Scientist: A leucine on a helix of our target, a YdhG-like domain-containing protein from Bacteroidota, lies where the CDR1 and CDR2 loops of a nanobody binder meet.

The target reads: MEALENYYLNKTEPNQSCLLALRSIILNQDKDINETQKWGMPCFCYKKKIFCYLWTNKKTNEPYILMVEGKLLDFPELEEGDRKKMKVLKVNPNQDLPIKTIETILQKALEFYRI

The starting nanobody reads: QVQLVESGGGMVQPGGSLRLSCAASGFTFFIYFMSWVRRAPGKGPEWVSTIDPIGSLIYYADSVKGRFTISRDNAKNTLYLQMNSLKPEDTALYYCARGAFGRSLGRGFDHWGQGTQVTVSS

The predicted pose of the binder on its target:
Amino acid sequence: MEALENYYLNKTEPNQSCLLALRSIILNQDKDINETQKWGMPCFCYKKKIFCYLWTNKKTNEPYILMVEGKLLDFPELEEGDRKKMKVLKVNPNQDLPIKTIETILQKALEFYRI
Amino acid sequence: QVQLVESGGGMVQPGGSLRLSCAASGFTFFIYFMSWVRRAPGKGPEWVSTIDPIGSLIYYADSVKGRFTISRDNAKNTLYLQMNSLKPEDTALYYCARGAFGRSLGRGFDHWGQGTQVTVSS
Repeated sequence: MEALENYYLNKTEPNQSCLLALRSIILNQDKDINETQKWGMPCFCYKKKIFCYLWTNKKTNEPYILMVEGKLLDFPELEEGDRKKMKVLKVNPNQDLPIKTIETILQKALEFYRI
Repeated sequence: QVQLVESGGGMVQPGGSLRLSCAASGFTFFIYFMSWVRRAPGKGPEWVSTIDPIGSLIYYADSVKGRFTISRDNAKNTLYLQMNSLKPEDTALYYCARGAFGRSLGRGFDHWGQGTQVTVSS
């Protein structure tokens, strides 16, 4: 979608490239994950249920993954966000991504969507 | 061990076509920006094209835009360059390059293959 591509294209480095790598990781977790948008921001659904968001912090512009069912997840890498039911996975855009950790968290979250 | 192995080069007449391949191994290919870089005889490296991890954002040097197409197959860990309407000035050693930090939008490259030779001559 052009609106989603504009979201990614309007980010500065190193945040833009980091976001695109994270997008690839999220989409790779299951063939039933699809990317869509909410008011021009990336939203990832497992089939028809929103699973996570891929956003940036307004002050630092650093990427994070916002886990919709965060309250069901118990990982030290996850922080409570502004909403008490969701949790935030912050990602440092200036270093190699901790791919195995990210995938472990995403796969655990997906278990709640797979019935 | 990160490995990038280019293939598909050869000799072709002006106006001809070639398809280059780069087989990647030893790293998580699908999260990396990948690029093609070429080195003509007696010249320094020239950036050719870059593709993002899922193939949604693609960039070309002006000298190849409209003639070359970069693509990737993440299931096969392979990067491609389709080269059409080849000109003698496209003669070069073509390298597959991996972006530093999994990224390559101006961040430099941390691994290259050995290159594959493309020669365009009458």

How do they fit together?

Colleague: The structures and binding effects are all computed, so treat them as plausible guesses rather than measurements. Numbering runs sequentially along each chain, not by an antibody scheme, and that leucine is L20. The binder's F33, P53 and L57 gather around it, while its T28, F30 and I31 cover a patch formed by target S24, I25, N28 and I99. Binder I54 and S56 meet target R23. Each variant is compared with the running best, initially this design.

Scientist: Can L57D, in CDR2, be regarded as beneficial for engaging the target?

Colleague: No, it is predicted to be detrimental. The leucine rests against target L9 and L20, whereas the aspartate variant has no reliable placement. A charged group is probably costly to bury against these hydrophobic side chains.

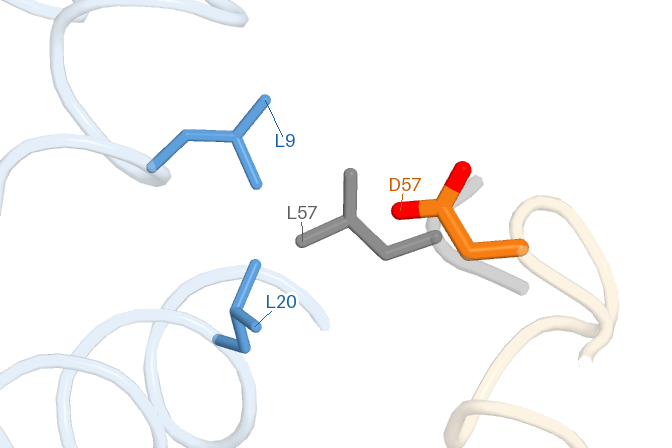
L57D is shown with the old side chain in gray, the new one in orange, and target L9 and L20 in blue. Each close-up shows one of several predicted models, with close polar atoms joined by dashes; the text follows the consensus of the predictions, so the two can differ.

Scientist: How does R107L, in CDR3, alter the interaction?

Colleague: It leaves the predicted interaction essentially unaltered. The arginine has no lasting contact, while the leucine touches target P14, and binder S104 gains hydrogen bonds to target E13 and S17. These additions bring no clear benefit, so the swap is not kept.

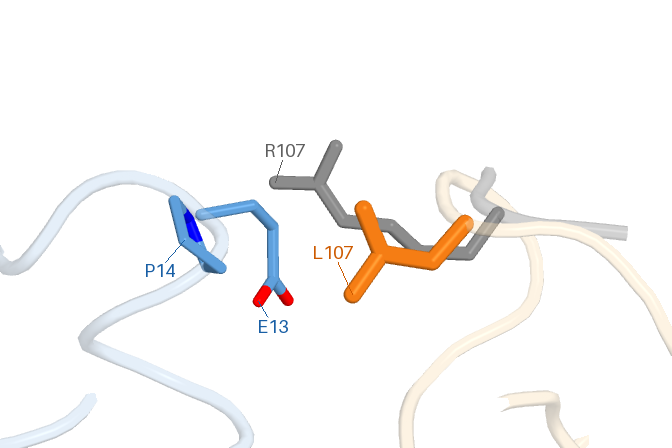
R107L is shown with target E13 and P14.

Scientist: Does R103I, in the same loop, make this a weaker binder?

Colleague: No, predicted binding is about the same. The arginine only grazes target P14 and S17, and the isoleucine finds no consistent partner, so there seems little to lose or gain. The starting design remains the running best.

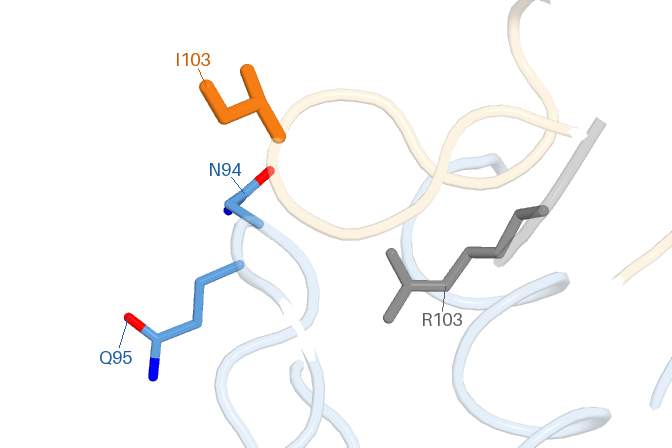
R103I appears near target N94 and Q95, with the old binder laid onto the new pose.

Scientist: Is L57F, in CDR2, beneficial for engagement?

Colleague: Yes, the prediction favors it, and it becomes the running best. Phenylalanine keeps the leucine's contacts with target L9 and L20 and also reaches E5 and Y8. Together with the aspartate result, this suggests that the position suits a hydrophobic side chain broad enough to cover more of the helical surface.

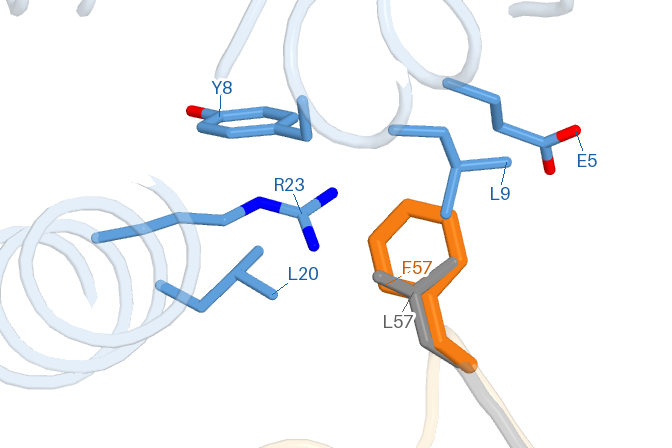
L57F is shown among target E5, Y8, L9, L20 and R23.

Scientist: What does P53H, also in CDR2, do to the interaction?

Colleague: The modelled interaction is greatly diminished. Proline sits against target L20, and with histidine no convincing arrangement of the complex emerges. The larger, polar ring may not fit, and the loop may miss proline's restraint on its backbone.

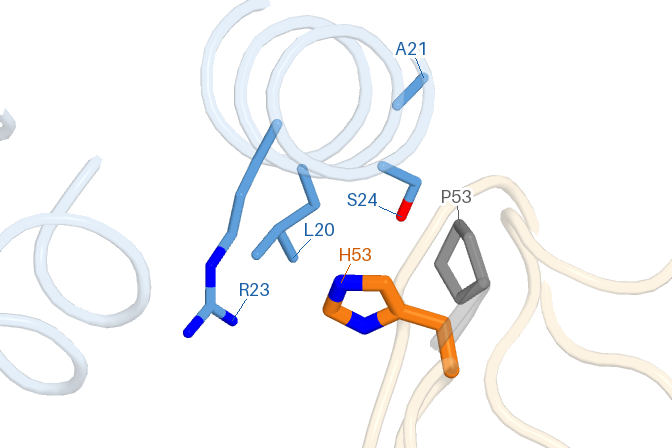
P53H is shown with target L20, A21, R23 and S24.

Scientist: Does S56R, further along that loop, weaken the binder?

Colleague: Yes, it is expected to bind more weakly. Serine hydrogen-bonds to target R23. Arginine instead forms a salt bridge with target E5, but brings its positive charge close to R23. That repulsion and the lost hydrogen bond plausibly outweigh the new pairing.

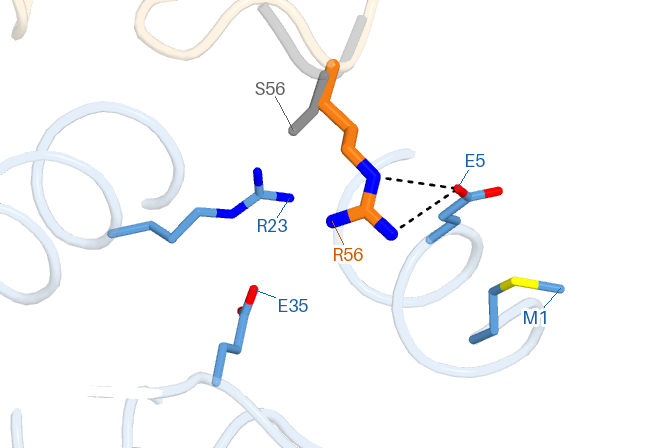
S56R is shown with target M1, E5, R23 and E35.

Scientist: Can P53L be counted as a benefit?

Colleague: No, it is computed to be highly detrimental. Proline's contact with target L20 gives way to an uncertain placement of the binder. Leucine is hydrophobic too, so a greasy side chain alone is apparently not enough here.

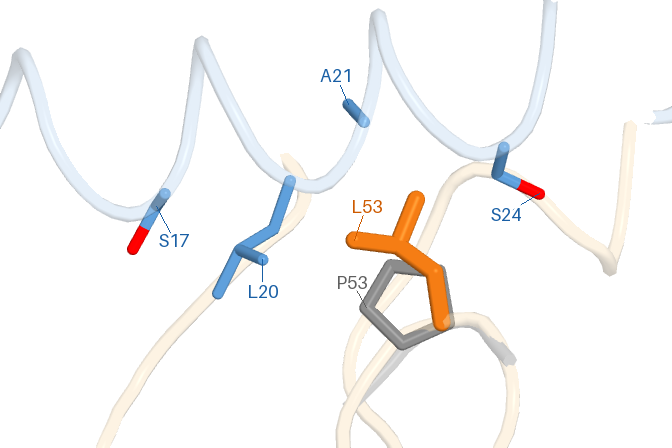
P53L is laid onto the earlier design's pose, beside target S17, L20, A21 and S24.

Scientist: How does I31D, in CDR1, change the interaction?

Colleague: It is sharply diminished in the prediction. Isoleucine lies against target I25, and the aspartate variant cannot be docked with confidence. The likely cause is that a carboxylate, which prefers water, replaces a nonpolar group facing a nonpolar partner.

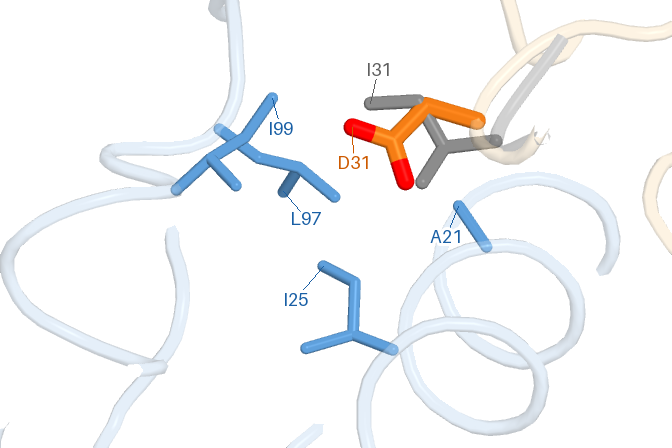
I31D is laid onto the earlier design's pose, beside target A21, I25, L97 and I99.

Scientist: Is the binder weaker with D52Y, in CDR2?

Colleague: Yes, it is predicted to be weaker. Aspartate only brushes target L20 and R23, while tyrosine packs against S17 and L20 and hydrogen-bonds to E13. However, binder F33 loses its contact with target L20, and binder S56 its hydrogen bond to target R23. The bulky ring seems to make contacts at its neighbors' expense.

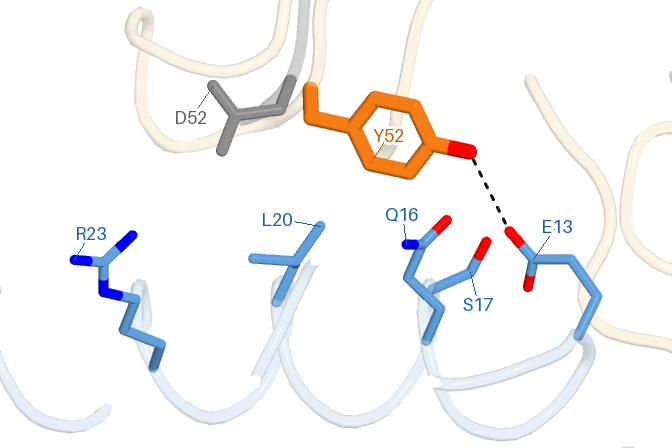
D52Y is shown with target E13, Q16, S17, L20 and R23.

Scientist: Does I54V, nearby in CDR2, benefit engagement?

Colleague: Yes, it is modelled as beneficial, and it joins L57F in the running best. Isoleucine leans on target R23 and S24, whereas valine touches S24 and L27, and binder D52 gains a salt bridge with target R23. The shorter side chain may give that arginine room to pair with the aspartate.

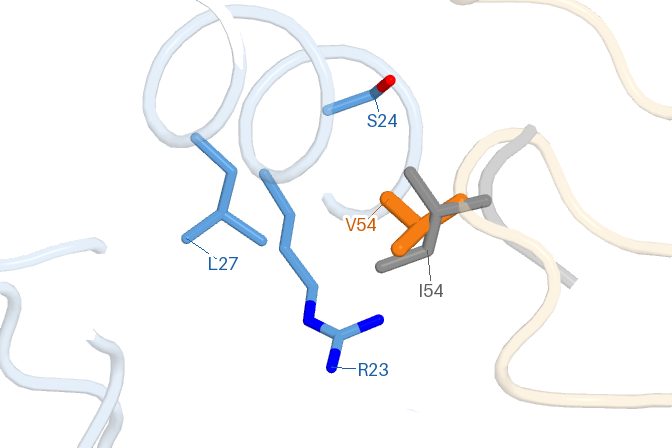
I54V is shown with target R23, S24 and L27.

Scientist: With valine now next door, how does P53L alter the interaction?

Colleague: The predicted interaction is again greatly diminished. Proline still meets target L20, and leucine again leaves the binding geometry unresolved. Trimming the neighbor does not appear to make this position more tolerant.

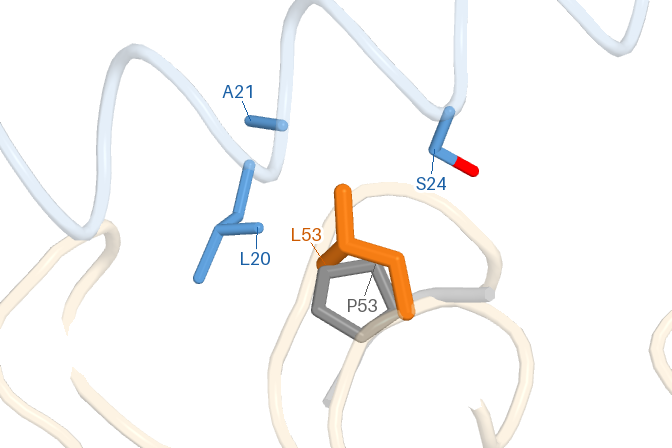
P53L is overlaid on the earlier design's pose, with target L20, A21 and S24.

Scientist: Does G102R, in CDR3, make for a weaker binder?

Colleague: No, computed binding is about unchanged. Glycine skims target E13, P14 and S17. Arginine lies against target P14 and N94, and binder F101 picks up target A21. The contacts do not explain why this extra packing brings no gain, and the glycine stays.

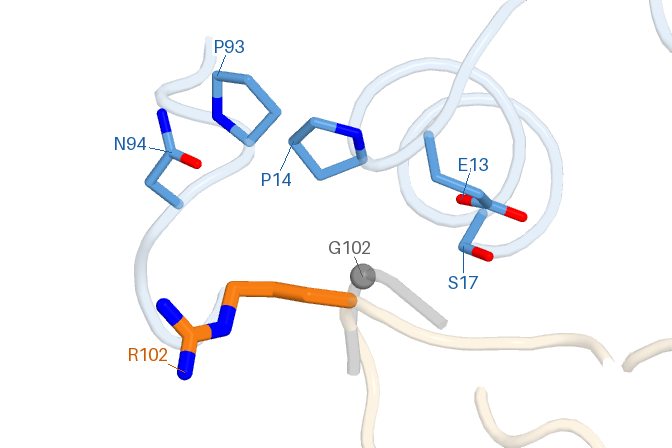
G102R is shown with target E13, P14, S17, P93 and N94.

Scientist: Can F30R, in CDR1, be regarded as beneficial?

Colleague: No, it is predicted to be severely detrimental. Phenylalanine covers target S24, I25 and N28, with a backbone hydrogen bond to S24. With arginine the binder sits differently, and the new residue hydrogen-bonds to target Q16. A flexible, charged chain presumably cannot replace the ring's packing.

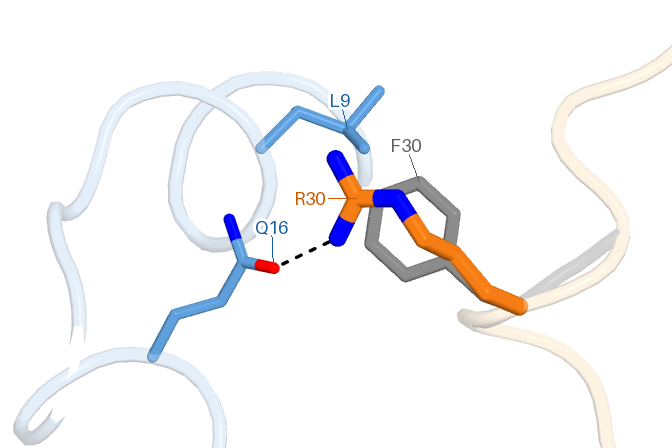
F30R appears with target L9 and Q16, with the old binder laid onto the new pose.

Scientist: What effect does P53Q have on the interaction?

Colleague: It is strongly diminished in the modelling. Where proline nestles against target L20, glutamine yields no trustworthy complex. Its flexibility does not rescue the fit, which is consistent with a need for proline's compact ring.

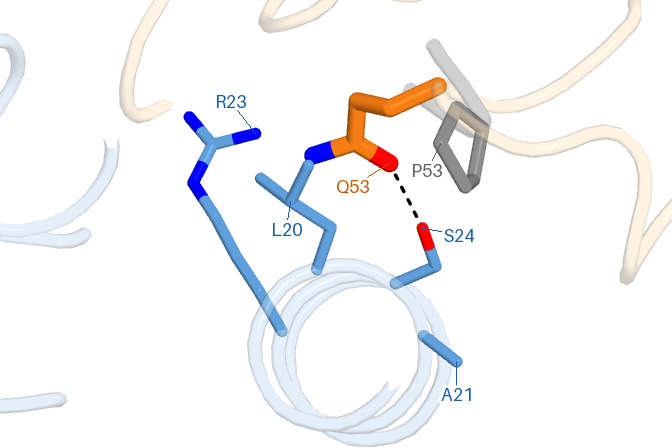
P53Q is shown with target L20, A21, R23 and S24.

Scientist: Does P53V weaken the binder?

Colleague: Yes, it is expected to be far weaker. Valine touches target L20 as proline does, but the binder adopts a different pose. Since even a small hydrophobic replacement fares badly, proline's shape and its hold on the backbone probably matter more than simply reaching L20.

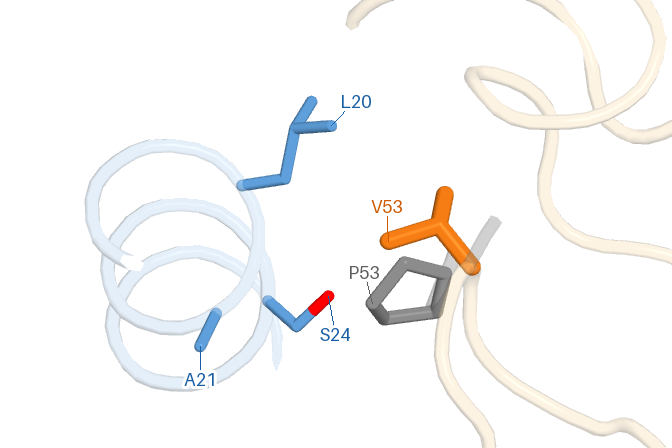
P53V is shown with target L20, A21 and S24.

Scientist: Is F30Y helpful for engaging the target?

Colleague: No, it is predicted to be inconsequential, so phenylalanine stays. Tyrosine preserves the packing against target S24, I25 and N28 and the backbone hydrogen bond to S24. It adds a hydrogen bond to target E103, while binder I31 loses contact with target A21. These changes may cancel, and either ring seems to serve.

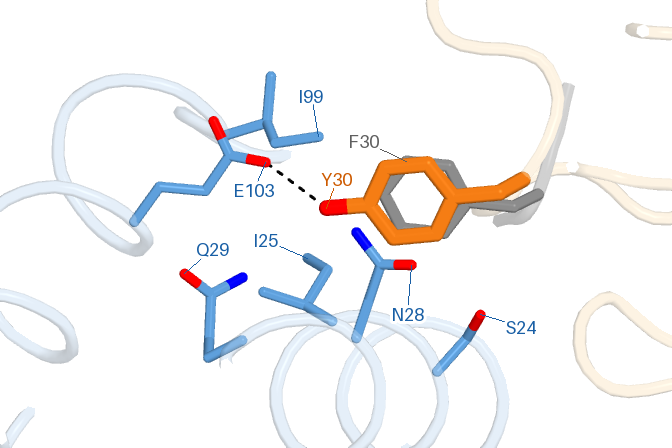
F30Y is shown with target S24, I25, N28, Q29, I99 and E103.

Scientist: How does F33A, in CDR1, alter the interaction?

Colleague: The predicted interaction is enhanced, and the swap joins I54V/L57F in the running best. Phenylalanine contacts target S17 and L20, while alanine has no persistent partner. Elsewhere, though, binder Y59 gains packing and a hydrogen bond with target E5, and binder F101 gains target A21. Removing the ring may let the surrounding loops settle more closely.

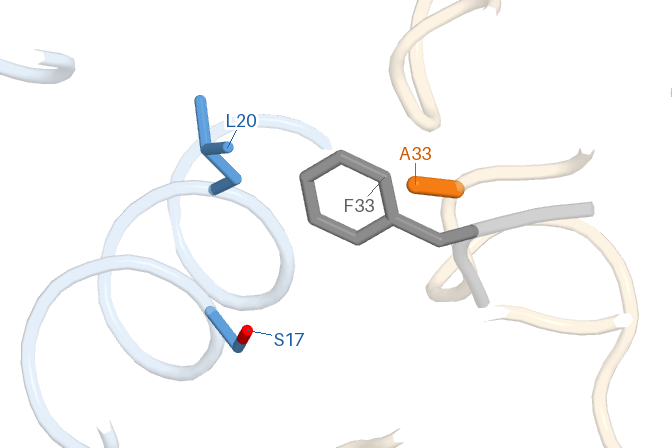
F33A is shown with target S17 and L20.

Scientist: Does F30L make this a weaker binder?

Colleague: Yes, the prediction is for weaker binding. Leucine keeps the backbone hydrogen bond and packing at target S24, but gives up I25 and N28. Binder Y59 also loses its packing against target E5, and binder F101 against target A21 and L97. An aromatic ring here may help seat the wider interface.

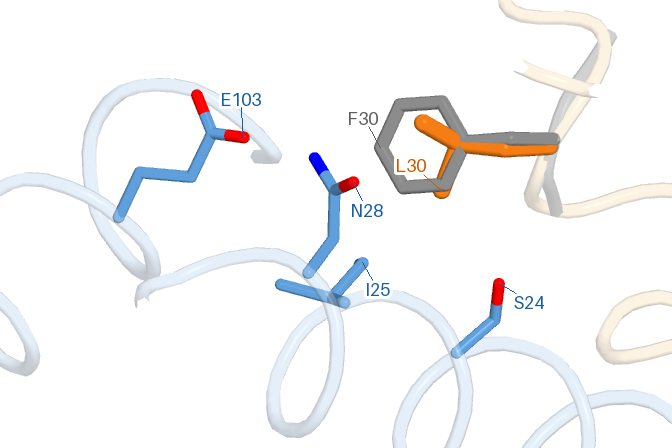
F30L is shown with target S24, I25, N28 and E103.

Scientist: Which design comes out best overall?

Colleague: The one carrying F33A/I54V/L57F, which is predicted to be far better than the start and has a confidently modelled interface.

Its sequence is: QVQLVESGGGMVQPGGSLRLSCAASGFTFFIYAMSWVRRAPGKGPEWVSTIDPVGSFIYYADSVKGRFTISRDNAKNTLYLQMNSLKPEDTALYYCARGAFGRSLGRGFDHWGQGTQVTVSS

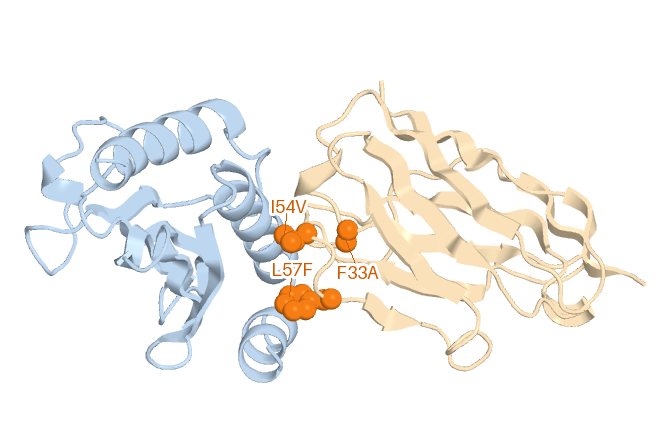
The whole final complex shows the target in pale blue and the binder in pale orange, with the F33A/I54V/L57F side chains as orange spheres.

Scientist: So what does this target want from a binder?

Colleague: The predictions favor a closely fitted, largely hydrophobic cover over its helices. In the binder's CDR1, that means an aromatic ring at 30, either phenylalanine or tyrosine, over target S24, I25 and N28, and a nonpolar residue such as isoleucine at 31 beside target I25. In CDR2, it means proline at 53 against target L20 and a broad hydrophobic ring at 57 spanning target Y8 and L20.

Smaller side chains are favored at binder positions 33 and 54, probably because they make room for other contacts. In that arrangement, binder D52 and S56 give target R23 a salt bridge and a hydrogen bond, binder Y59 hydrogen-bonds to target E5, and binder F101 lies across target S17, C18, A21 and L97.

The predictions argue against replacing the binder's P53, and against aspartate at 31 or 57, arginine at 30 or 56, leucine at 30 and tyrosine at 52. The CDR3 swaps at 102, 103 and 107 make little computed difference, even where they add contacts. A new contact is best judged together with what happens to the rest of the interface.